# Tuning a minibinder against a Sphingobacterium sigma factor

The target was an RNA polymerase sigma-70 factor of the ECF subfamily from Sphingobacterium, one of the proteins that direct bacterial RNA polymerase to promoters. Its binding site lay mainly on helices in the latter part of the chain and mixed hydrophobic side chains with polar and charged ones.

Target sequence: MEEIWLKLRKGDTEAFRVFFYSHKDAIYKYAFLHLKDEELAADIVQEVFLKFWNKVKSIDPHQNIRAYLYTITKHTVLEELRKKALFSNFINHTQYQHTEGSNSNEEQQAFQELQTIYHQAISSLPEKRKEIYQLSKLENRSNQEIAEHLSISPNTVRDQLVKAHKSVKTYILSMSNYILPLLLIIKKIFF

The starting design, a three-helix minibinder of 63 residues: SFMEEFKESFSELLEKAEEAIEESEDGELSEEEWDEMLLDLNGPAILALILIYAYYKAKKAMQ

Modelled complex:
């Protein structure tokens, strides 16, 4: 059992940072090789390390930690390939035929799930960023008003909103098992 | 309602995205351009644009 493995199991964030930077480029290259998408490959790197961090305490301590990391990487990339295939089928189906039989209960449930996912994404933001985002997007305050309320510059408000939007977008897109069914329902409504 | 606002926003934003893509130099929007469009939106419109973004990302990945 390697000493870095013990530190990681204890939740040592410095050990995690060192381990992350030792492996992030290899994981990125593997993901890009299979997905051919720079941004998705970068997202895969983050997802792999989050999965690893959440599971490191429950792994058999006799397993090779690097082999485990690359097993997570392989499975995460395979999940993304599966999702891309589902999107491809959805796009092709849209071009050729409408699906009949829209159900208003299914539409209502789908939009309730979208709204729930949106609020979950907001809840996942760091507290200061969440506060700025809520003032802007839920209370409809201008960047100047937020800046005055929080005693920060309008440029700081803007920068926080940019970061918040990226995080909200990433969160919603990471819910891909829910996105494709929602896109199919939206297709029925709009197309 | 949320759903009605989403539907109206989706149609308007899809047209805006198509126009912006047509006006772009390389026929696509950068991540920064997508994120800038999000900054001006509230409520259901944010979700609508994120789904339009997902649609164009999926369409590009199929090429």
């Amino acid at each position: 059992m390697e000493e870095i493995w013990l530190k990681l199991r204890k939740g040592d964030t410095e050990a995690f940072r060192v381990f992350f930077y030792s492996h992030k480029d290899a994981i990125y290259k593997y993901a890009f090789l299979h997905l051919k998408d720079e941004e998705l490959a970068a997202d895969i790197v983050q997802e792999v390390f989050l999965k690893f961090w959440n599971k490191v305490k429950s792994i058999d301590p006799h397993q090779n930690i690097r082999a485990y990391l690359y097993t997570i990487t392989k499975h995460t990339v395979l999940e993304e390939l599966r999702k891309k295939a589902l999107f491809s089928n959805f796009i092709n189906h849209t071009q050729y035929q409408h699906t009949e039989g829209s159900n208003s209960n299914e539409e209502q449930q789908a939009f309730q799930e979208l709204q729930t996912i949106y609020h979950q994404a907001i809840s996942s933001l760091p507290e200061k960023r969440k506060e700025i985002y809520q003032l802007s997007k839920l209370e409809n305050r201008s960047n100047q008003e937020i800046a005055e309320h929080l005693s920060i510059s309008p440029n700081t408000v803007r920068d926080q909103l940019v970061k918040a939007h990226k995080s909200v977008k990433t969160y919603i897109l990471s819910m891909s098992n829910y996105i494709l069914p929602l896109l199919l329902i939206i297709k029925k409504i709009f197309f | 309602s949320f759903m009605e606002e989403f539907k109206e926003s989706f149609s308007e934003l899809l047209e805006k995205a198509e126009e912006a893509i047509e006006e772009s130099e390389d026929g696509e929007l950068s991540e920064e351009e997508w994120d800038e469009m999000l900054l001006d939106l509230n409520g259901p419109a944010i979700l609508a644009l994120i789904l339009i973004y997902a649609y164009y990302k999926a369409k590009k990945a199929m090429q």

Each candidate was made from the best design so far, called the reference, and compared with it. All structures and outcomes here were computed, not measured.

## 1. F6W and Y53F

With F to W at position 6 and Y to F at position 53, the candidate looked like a far worse binder than the reference in the prediction. The binder's F6 had nestled among the target's F111, L114, I186 and F190, while its Y53 lay against the target's K169 and L173. No reliable pose emerged. Tryptophan may have been too bulky for the pocket, though the lost tyrosine hydroxyl could also have mattered.

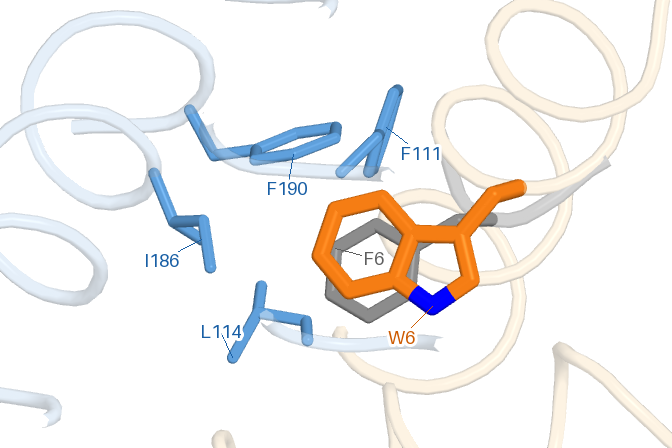
F6W, with the old side chain in gray, the new one in orange and the target's F111, L114, I186 and F190 in blue. In every panel, a dashed line is a polar contact in that particular model; some don't hold up in repeat predictions, and the text doesn't count them.

## 2. M3L and L47I

With M to L at position 3 and L to I at position 47, predicted binding held steady. In helix 1, L3 kept methionine's contact with the target's F111. In helix 3, I47 stayed on the target's L114 but traded I172 for Y118. Both spots seemed to accept a differently shaped hydrophobic side chain.

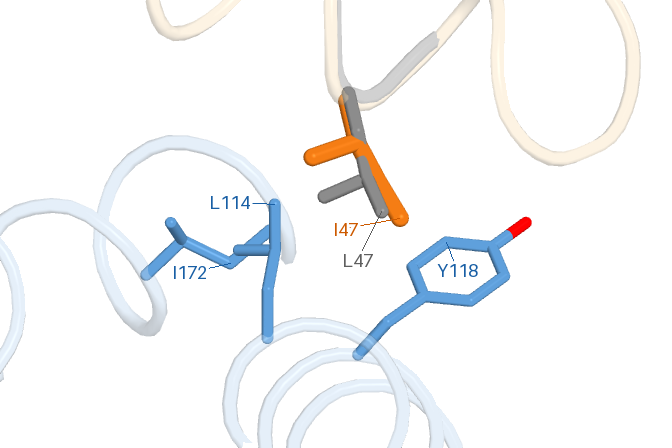
L47I beside the target's L114, Y118 and I172.

## 3. K7F and E31R

In this model, K to F at position 7 and E to R at position 31 left the binder far worse at binding the target. Its K7 had rested on the target's I189 and F190, and its E31 had formed a salt bridge with the target's K169. The candidate could not be placed with confidence. Arginine may have been repelled by K169, but the new phenylalanine could equally have been responsible.

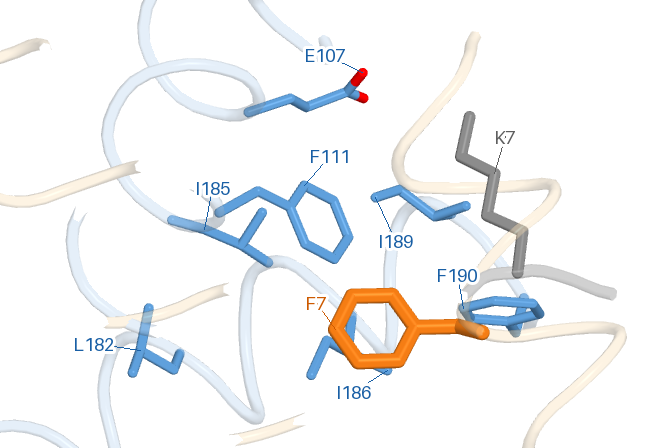
K7F laid onto the earlier design's pose, near the target's E107, F111, I189 and F190.

## 4. E31N and M62L

The candidate with E to N at position 31 and M to L at position 62 was predicted to bind about as strongly as the reference. Neutral N31 gave up the salt bridge to the target's K169 and hydrogen-bonded to the target's E39 instead, suggesting that the bridge was dispensable. Near the end of helix 3, L62 stayed on the target's S88 and exchanged I91 for K84.

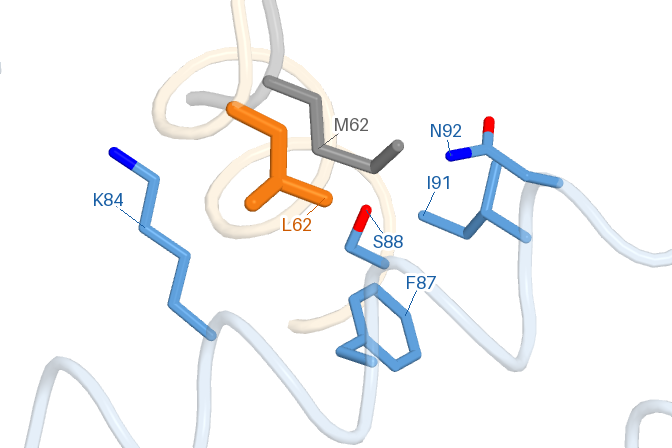
M62L with the target's K84, F87, S88, I91 and N92.

## 5. F6V and L47M

The binder bearing F to V at position 6 and L to M at position 47 performed like the reference in the model. Little V6 reached only the target's F111, losing L114, I186 and F190. Flexible M47 kept the target's L114 and I172 and added Y118, while the binder's L51 picked up the target's I186. These gains may have offset the smaller side chain at position 6.

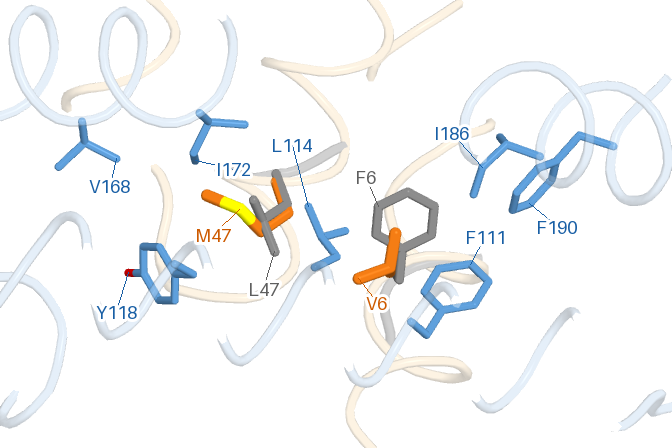
L47M and F6V among the target's F111, L114, Y118, I172, I186 and F190.

## 6. L14R and M62Q

L to R at position 14 and M to Q at position 62 came out neutral for predicted affinity. R14 leaned on the target's F191 as leucine had, something arginine's long aliphatic stem allows. Q62 kept the target's I91, left S88 and hydrogen-bonded to N92. Neither position seemed to require a purely hydrophobic residue.

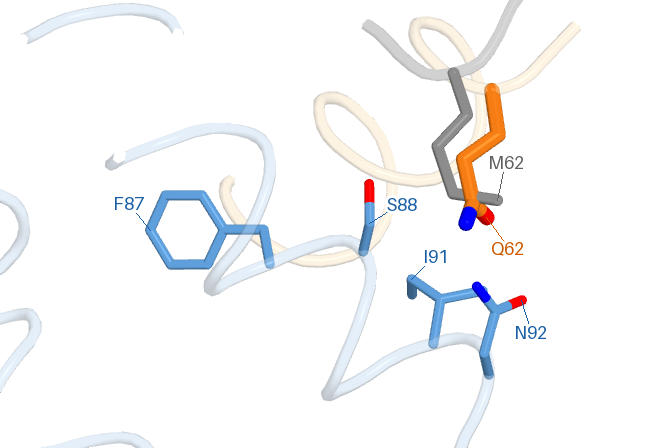
Position 62, changed from M to Q, near the target's F87, S88, I91 and N92.

## 7. K7R and L51S

The variant with K to R at position 7 and L to S at position 51 looked like neither a better nor a worse binder in the prediction. R7 stayed on the target's I189, left F190 and formed a salt bridge with E107. L51 had packed against the target's L114, I179 and L183, whereas S51 merely grazed I186. The new bridge may have compensated, or that packing mattered less than it appeared to.

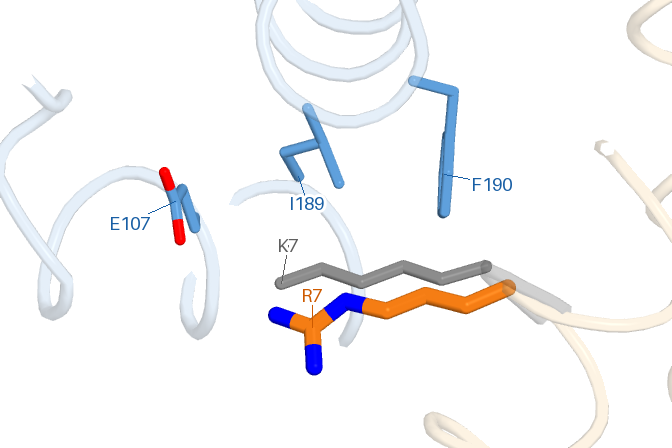
K7R with the target's E107, I189 and F190.

## 8. M3F and F10W

With M to F at position 3 and F to W at position 10, modelled binding was essentially unchanged. F3 lay against the target's E107 as well as F111. W10 left the target's I186, F190 and F191 for F90, and the binder's F6, L14 and L51 each lost some packing. The larger rings appeared to rearrange the interface without improving it.

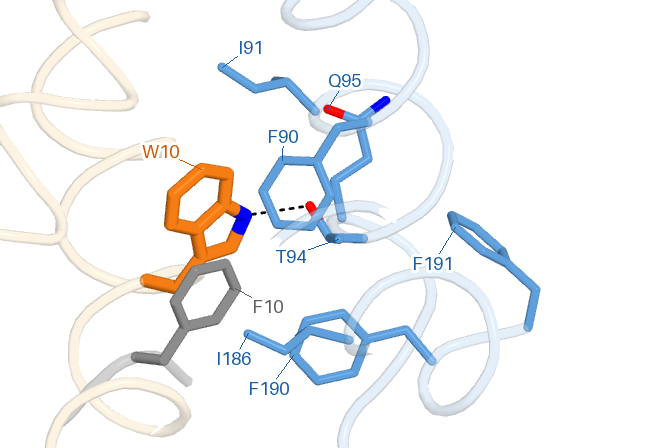
F10W amid the target's F90, I91, I186, F190 and F191.

## 9. N42M and Y55W

N to M at position 42 and Y to W at position 55 appeared to leave the modelled binder far worse at binding. N42, in the loop before helix 3, had packed on the target's K137 and N140 and hydrogen-bonded to N140. The binder's Y55 had only brushed the target's I91. No dependable pose was found. Methionine cannot replace asparagine's hydrogen bonding, which is one possible cause, and tryptophan's bulk is another.

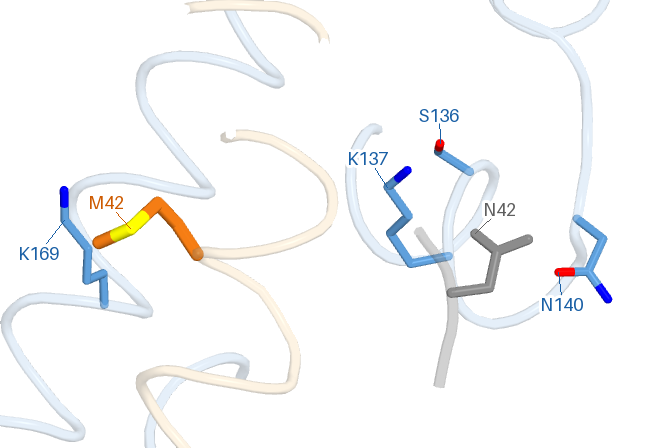
N42M superimposed on the earlier design's pose, with the target's S136, K137, N140 and K169.

## 10. L41A and I46P

For L to A at position 41 and I to P at position 46, computed binding was about as strong as the reference's. Loop residue 41 hydrogen-bonded to the target's K137 through its backbone, so alanine kept that bond. P46 held on to the target's Y118 but lost K137. Proline was probably tolerated because it sat in the first turn of helix 3, where its missing amide hydrogen costs little.

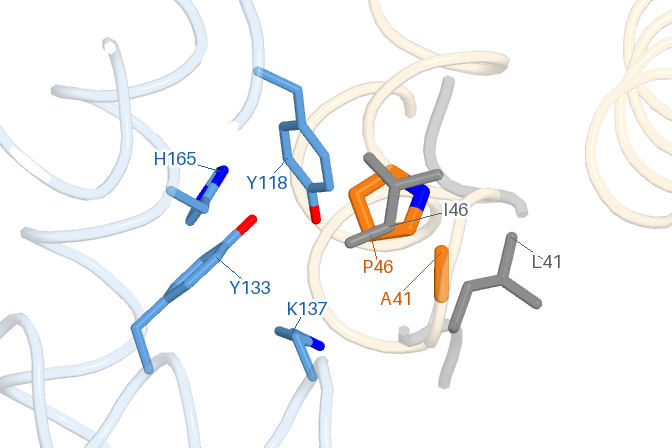
I46P and L41A beside the target's Y118, Y133, K137 and H165.

## 11. A17V and L39M

The binder bearing A to V at position 17 and L to M at position 39 outperformed the reference in the prediction. Position 17 had no consistent target contact before or after. In helix 2, M39 kept leucine's backbone hydrogen bond to the target's K137 and its packing on L161, V162 and H165. The contacts did not explain the gain, and neither mutation was tested alone. Both were carried forward in the new reference.

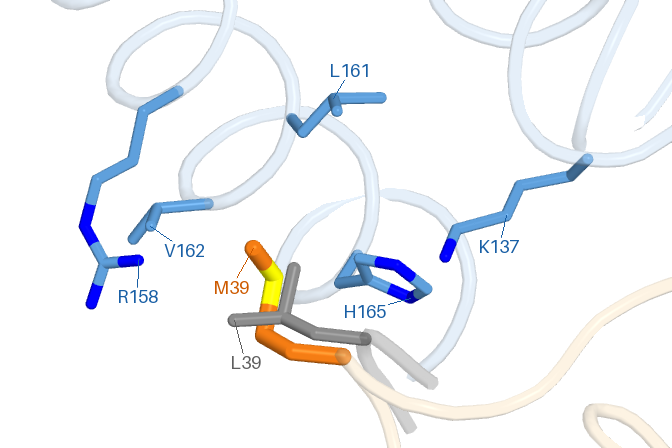
L39M against the target's K137, R158, L161, V162 and H165.

## 12. K7D and L14H

The predicted effect of K to D at position 7 and L to H at position 14 was neutral. In this reference, the binder's K7 lay on the target's F111, and D7 instead formed a salt bridge with the target's K188. Neither residue at position 14 touched the target steadily. Position 7 could apparently find a partner with either charge, without clear benefit.

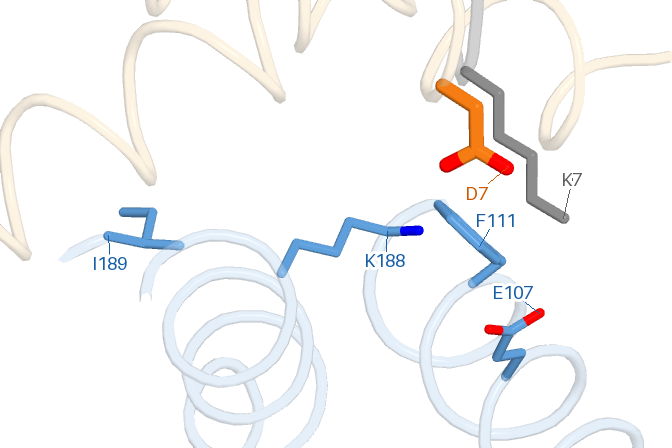
K7D near the target's E107, F111, K188 and I189.

## 13. M3E and L47P

With M to E at position 3 and L to P at position 47, the candidate looked like a far better binder in the model. E3 still packed on the target's F111, although it sat near the like-charged E107. P47 kept the target's L114 and exchanged I172 for Y118, which the binder's I46 also picked up.

Isoleucine had made the same exchange in candidate 2 without a predicted gain, so that contact alone was an unlikely explanation. Proline's rigid ring may have settled the start of helix 3, but its effect could not be separated from that of E3. This candidate became the reference, with both mutations kept.

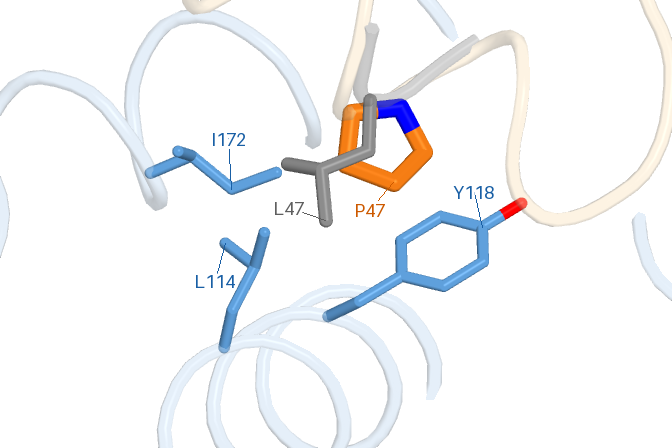
L47P alongside the target's L114, Y118 and I172.

## 14. L14K and P44V

With L to K at position 14 and P to V at position 44, predicted binding stayed level. K14 packed on the target's F190 in addition to F191, and position 44 had no lasting target contact either way. The binder's G43 gained a backbone hydrogen bond to the target's Y118, but the added contacts brought no evident advantage.

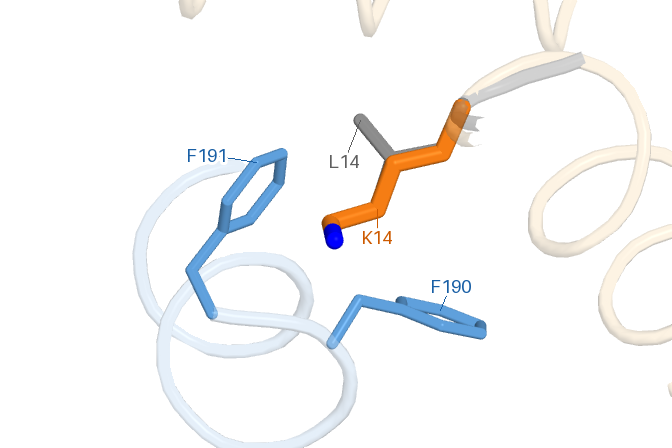
L14K with the target's F190 and F191, the old binder laid onto the new pose.

## 15. E3K and P47L

In this model, E to K at position 3 and P to L at position 47 made the binder far worse at binding. K3 stayed on the target's F111 and formed a salt bridge with E107. L47 kept the target's L114 and Y118 and regained I172, while the binder's L38 lost the target's H165. These mostly favorable-looking changes did not account for the drop. It suggested that E3, P47 or both mattered in a way the contacts did not reveal.

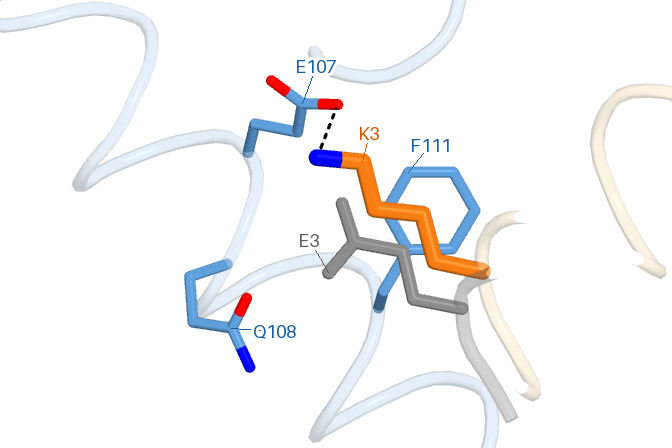
E3K facing the target's E107, Q108 and F111.

## 16. E3D and K7H

The variant with E to D at position 3 and K to H at position 7 was predicted to bind much less strongly than the reference. The shorter D3 scarcely reached the target's F111, and H7 kept F111 but lost F190. The binder's F2 also came off the target's L114. P47 was still present, so it could not sustain the predicted gain regardless of helix 1, whose packing may have loosened.

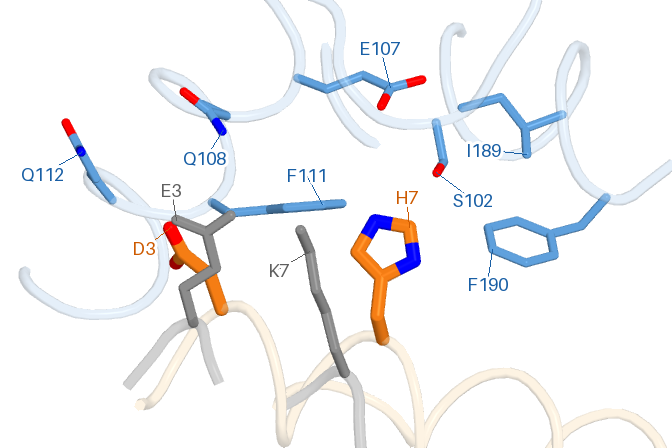
K7H and E3D near the target's E107, Q108, F111, I189 and F190.

## 17. F2Y and I50V

The binder bearing F to Y at position 2 and I to V at position 50 underperformed the reference by a wide margin in the prediction. Y2 stayed on the target's Q115 but moved from L114 to F111. V50 touched the target's K169, I172 and L173, just as isoleucine had. The smaller valine may have filled that space less well, or tyrosine's hydroxyl may have been a poor fit beside L114.

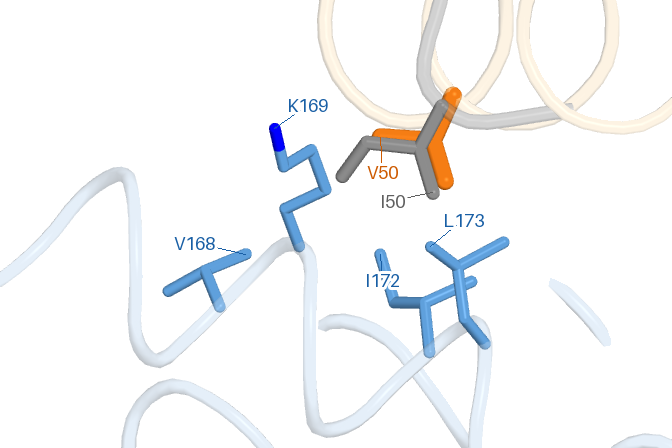
I50V against the target's V168, K169, I172 and L173.

## 18. Y53D and A58W

Y to D at position 53 and A to W at position 58 registered as neutral for computed affinity. D53 traded packing on the target's L173 for a salt bridge with K169. W58 left the target's F87 for Q46, which the binder's M62 also reached. The far end of helix 3 seemed able to settle against different parts of the target.

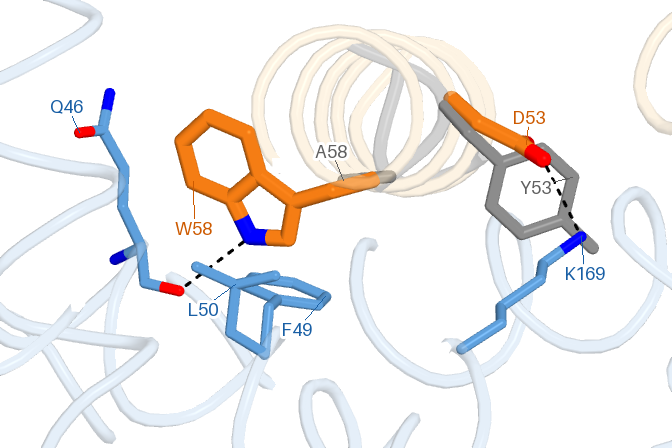
A58W and Y53D with the target's Q46, F49, L50 and K169, the old binder laid onto the new pose.

## The final design

Candidate 13 was the best overall, carrying M3E, A17V, L39M and L47P. It was predicted to bind far better than the starting design, with a confidently modelled interface.

Final sequence: SFEEEFKESFSELLEKVEEAIEESEDGELSEEEWDEMLMDLNGPAIPALILIYAYYKAKKAMQ

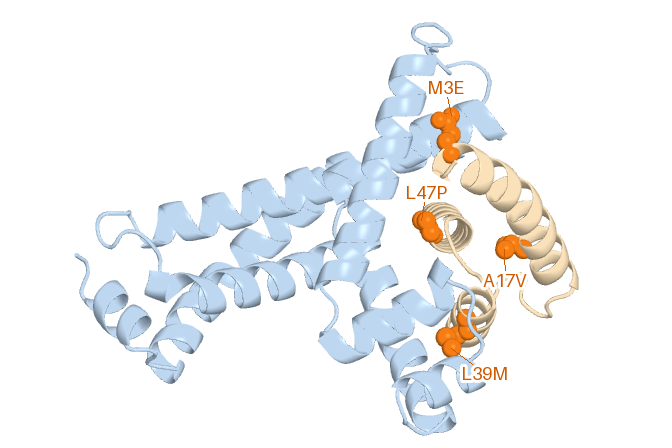
The whole final complex, with the target in pale blue, the binder in pale orange and the side chains that differ from the start as orange spheres.

## What this target wants

The predictions favored hydrophobic packing across the target's F111, L114, Y118, I172, I186 and F190, supplied by the binder's F2, F6, F10, I46, P47 and I50. They favored glutamate at position 3 together with proline at 47, and methionine at 39, against the target's L161, V162 and H165, together with valine at 17. The binder's loop met the target's K137 through backbone hydrogen bonds and N140 through the polar side chain of N42.

Binder positions 14 and 62 accepted varied chemistry, and positions 51, 53 and 58 tolerated drastic changes in the pairs tried. New salt bridges never came with a predicted gain.

The combinations to avoid, according to the predictions, were F6W with Y53F, K7F with E31R, N42M with Y55W, E3K with P47L, E3D with K7H, and F2Y with I50V. Since these mutations came in pairs, no single one could be blamed. The cautious reading is to keep F2, E3, N42, P47 and I50, add no bulk at position 6, and avoid a positive charge at position 31 facing the target's K169.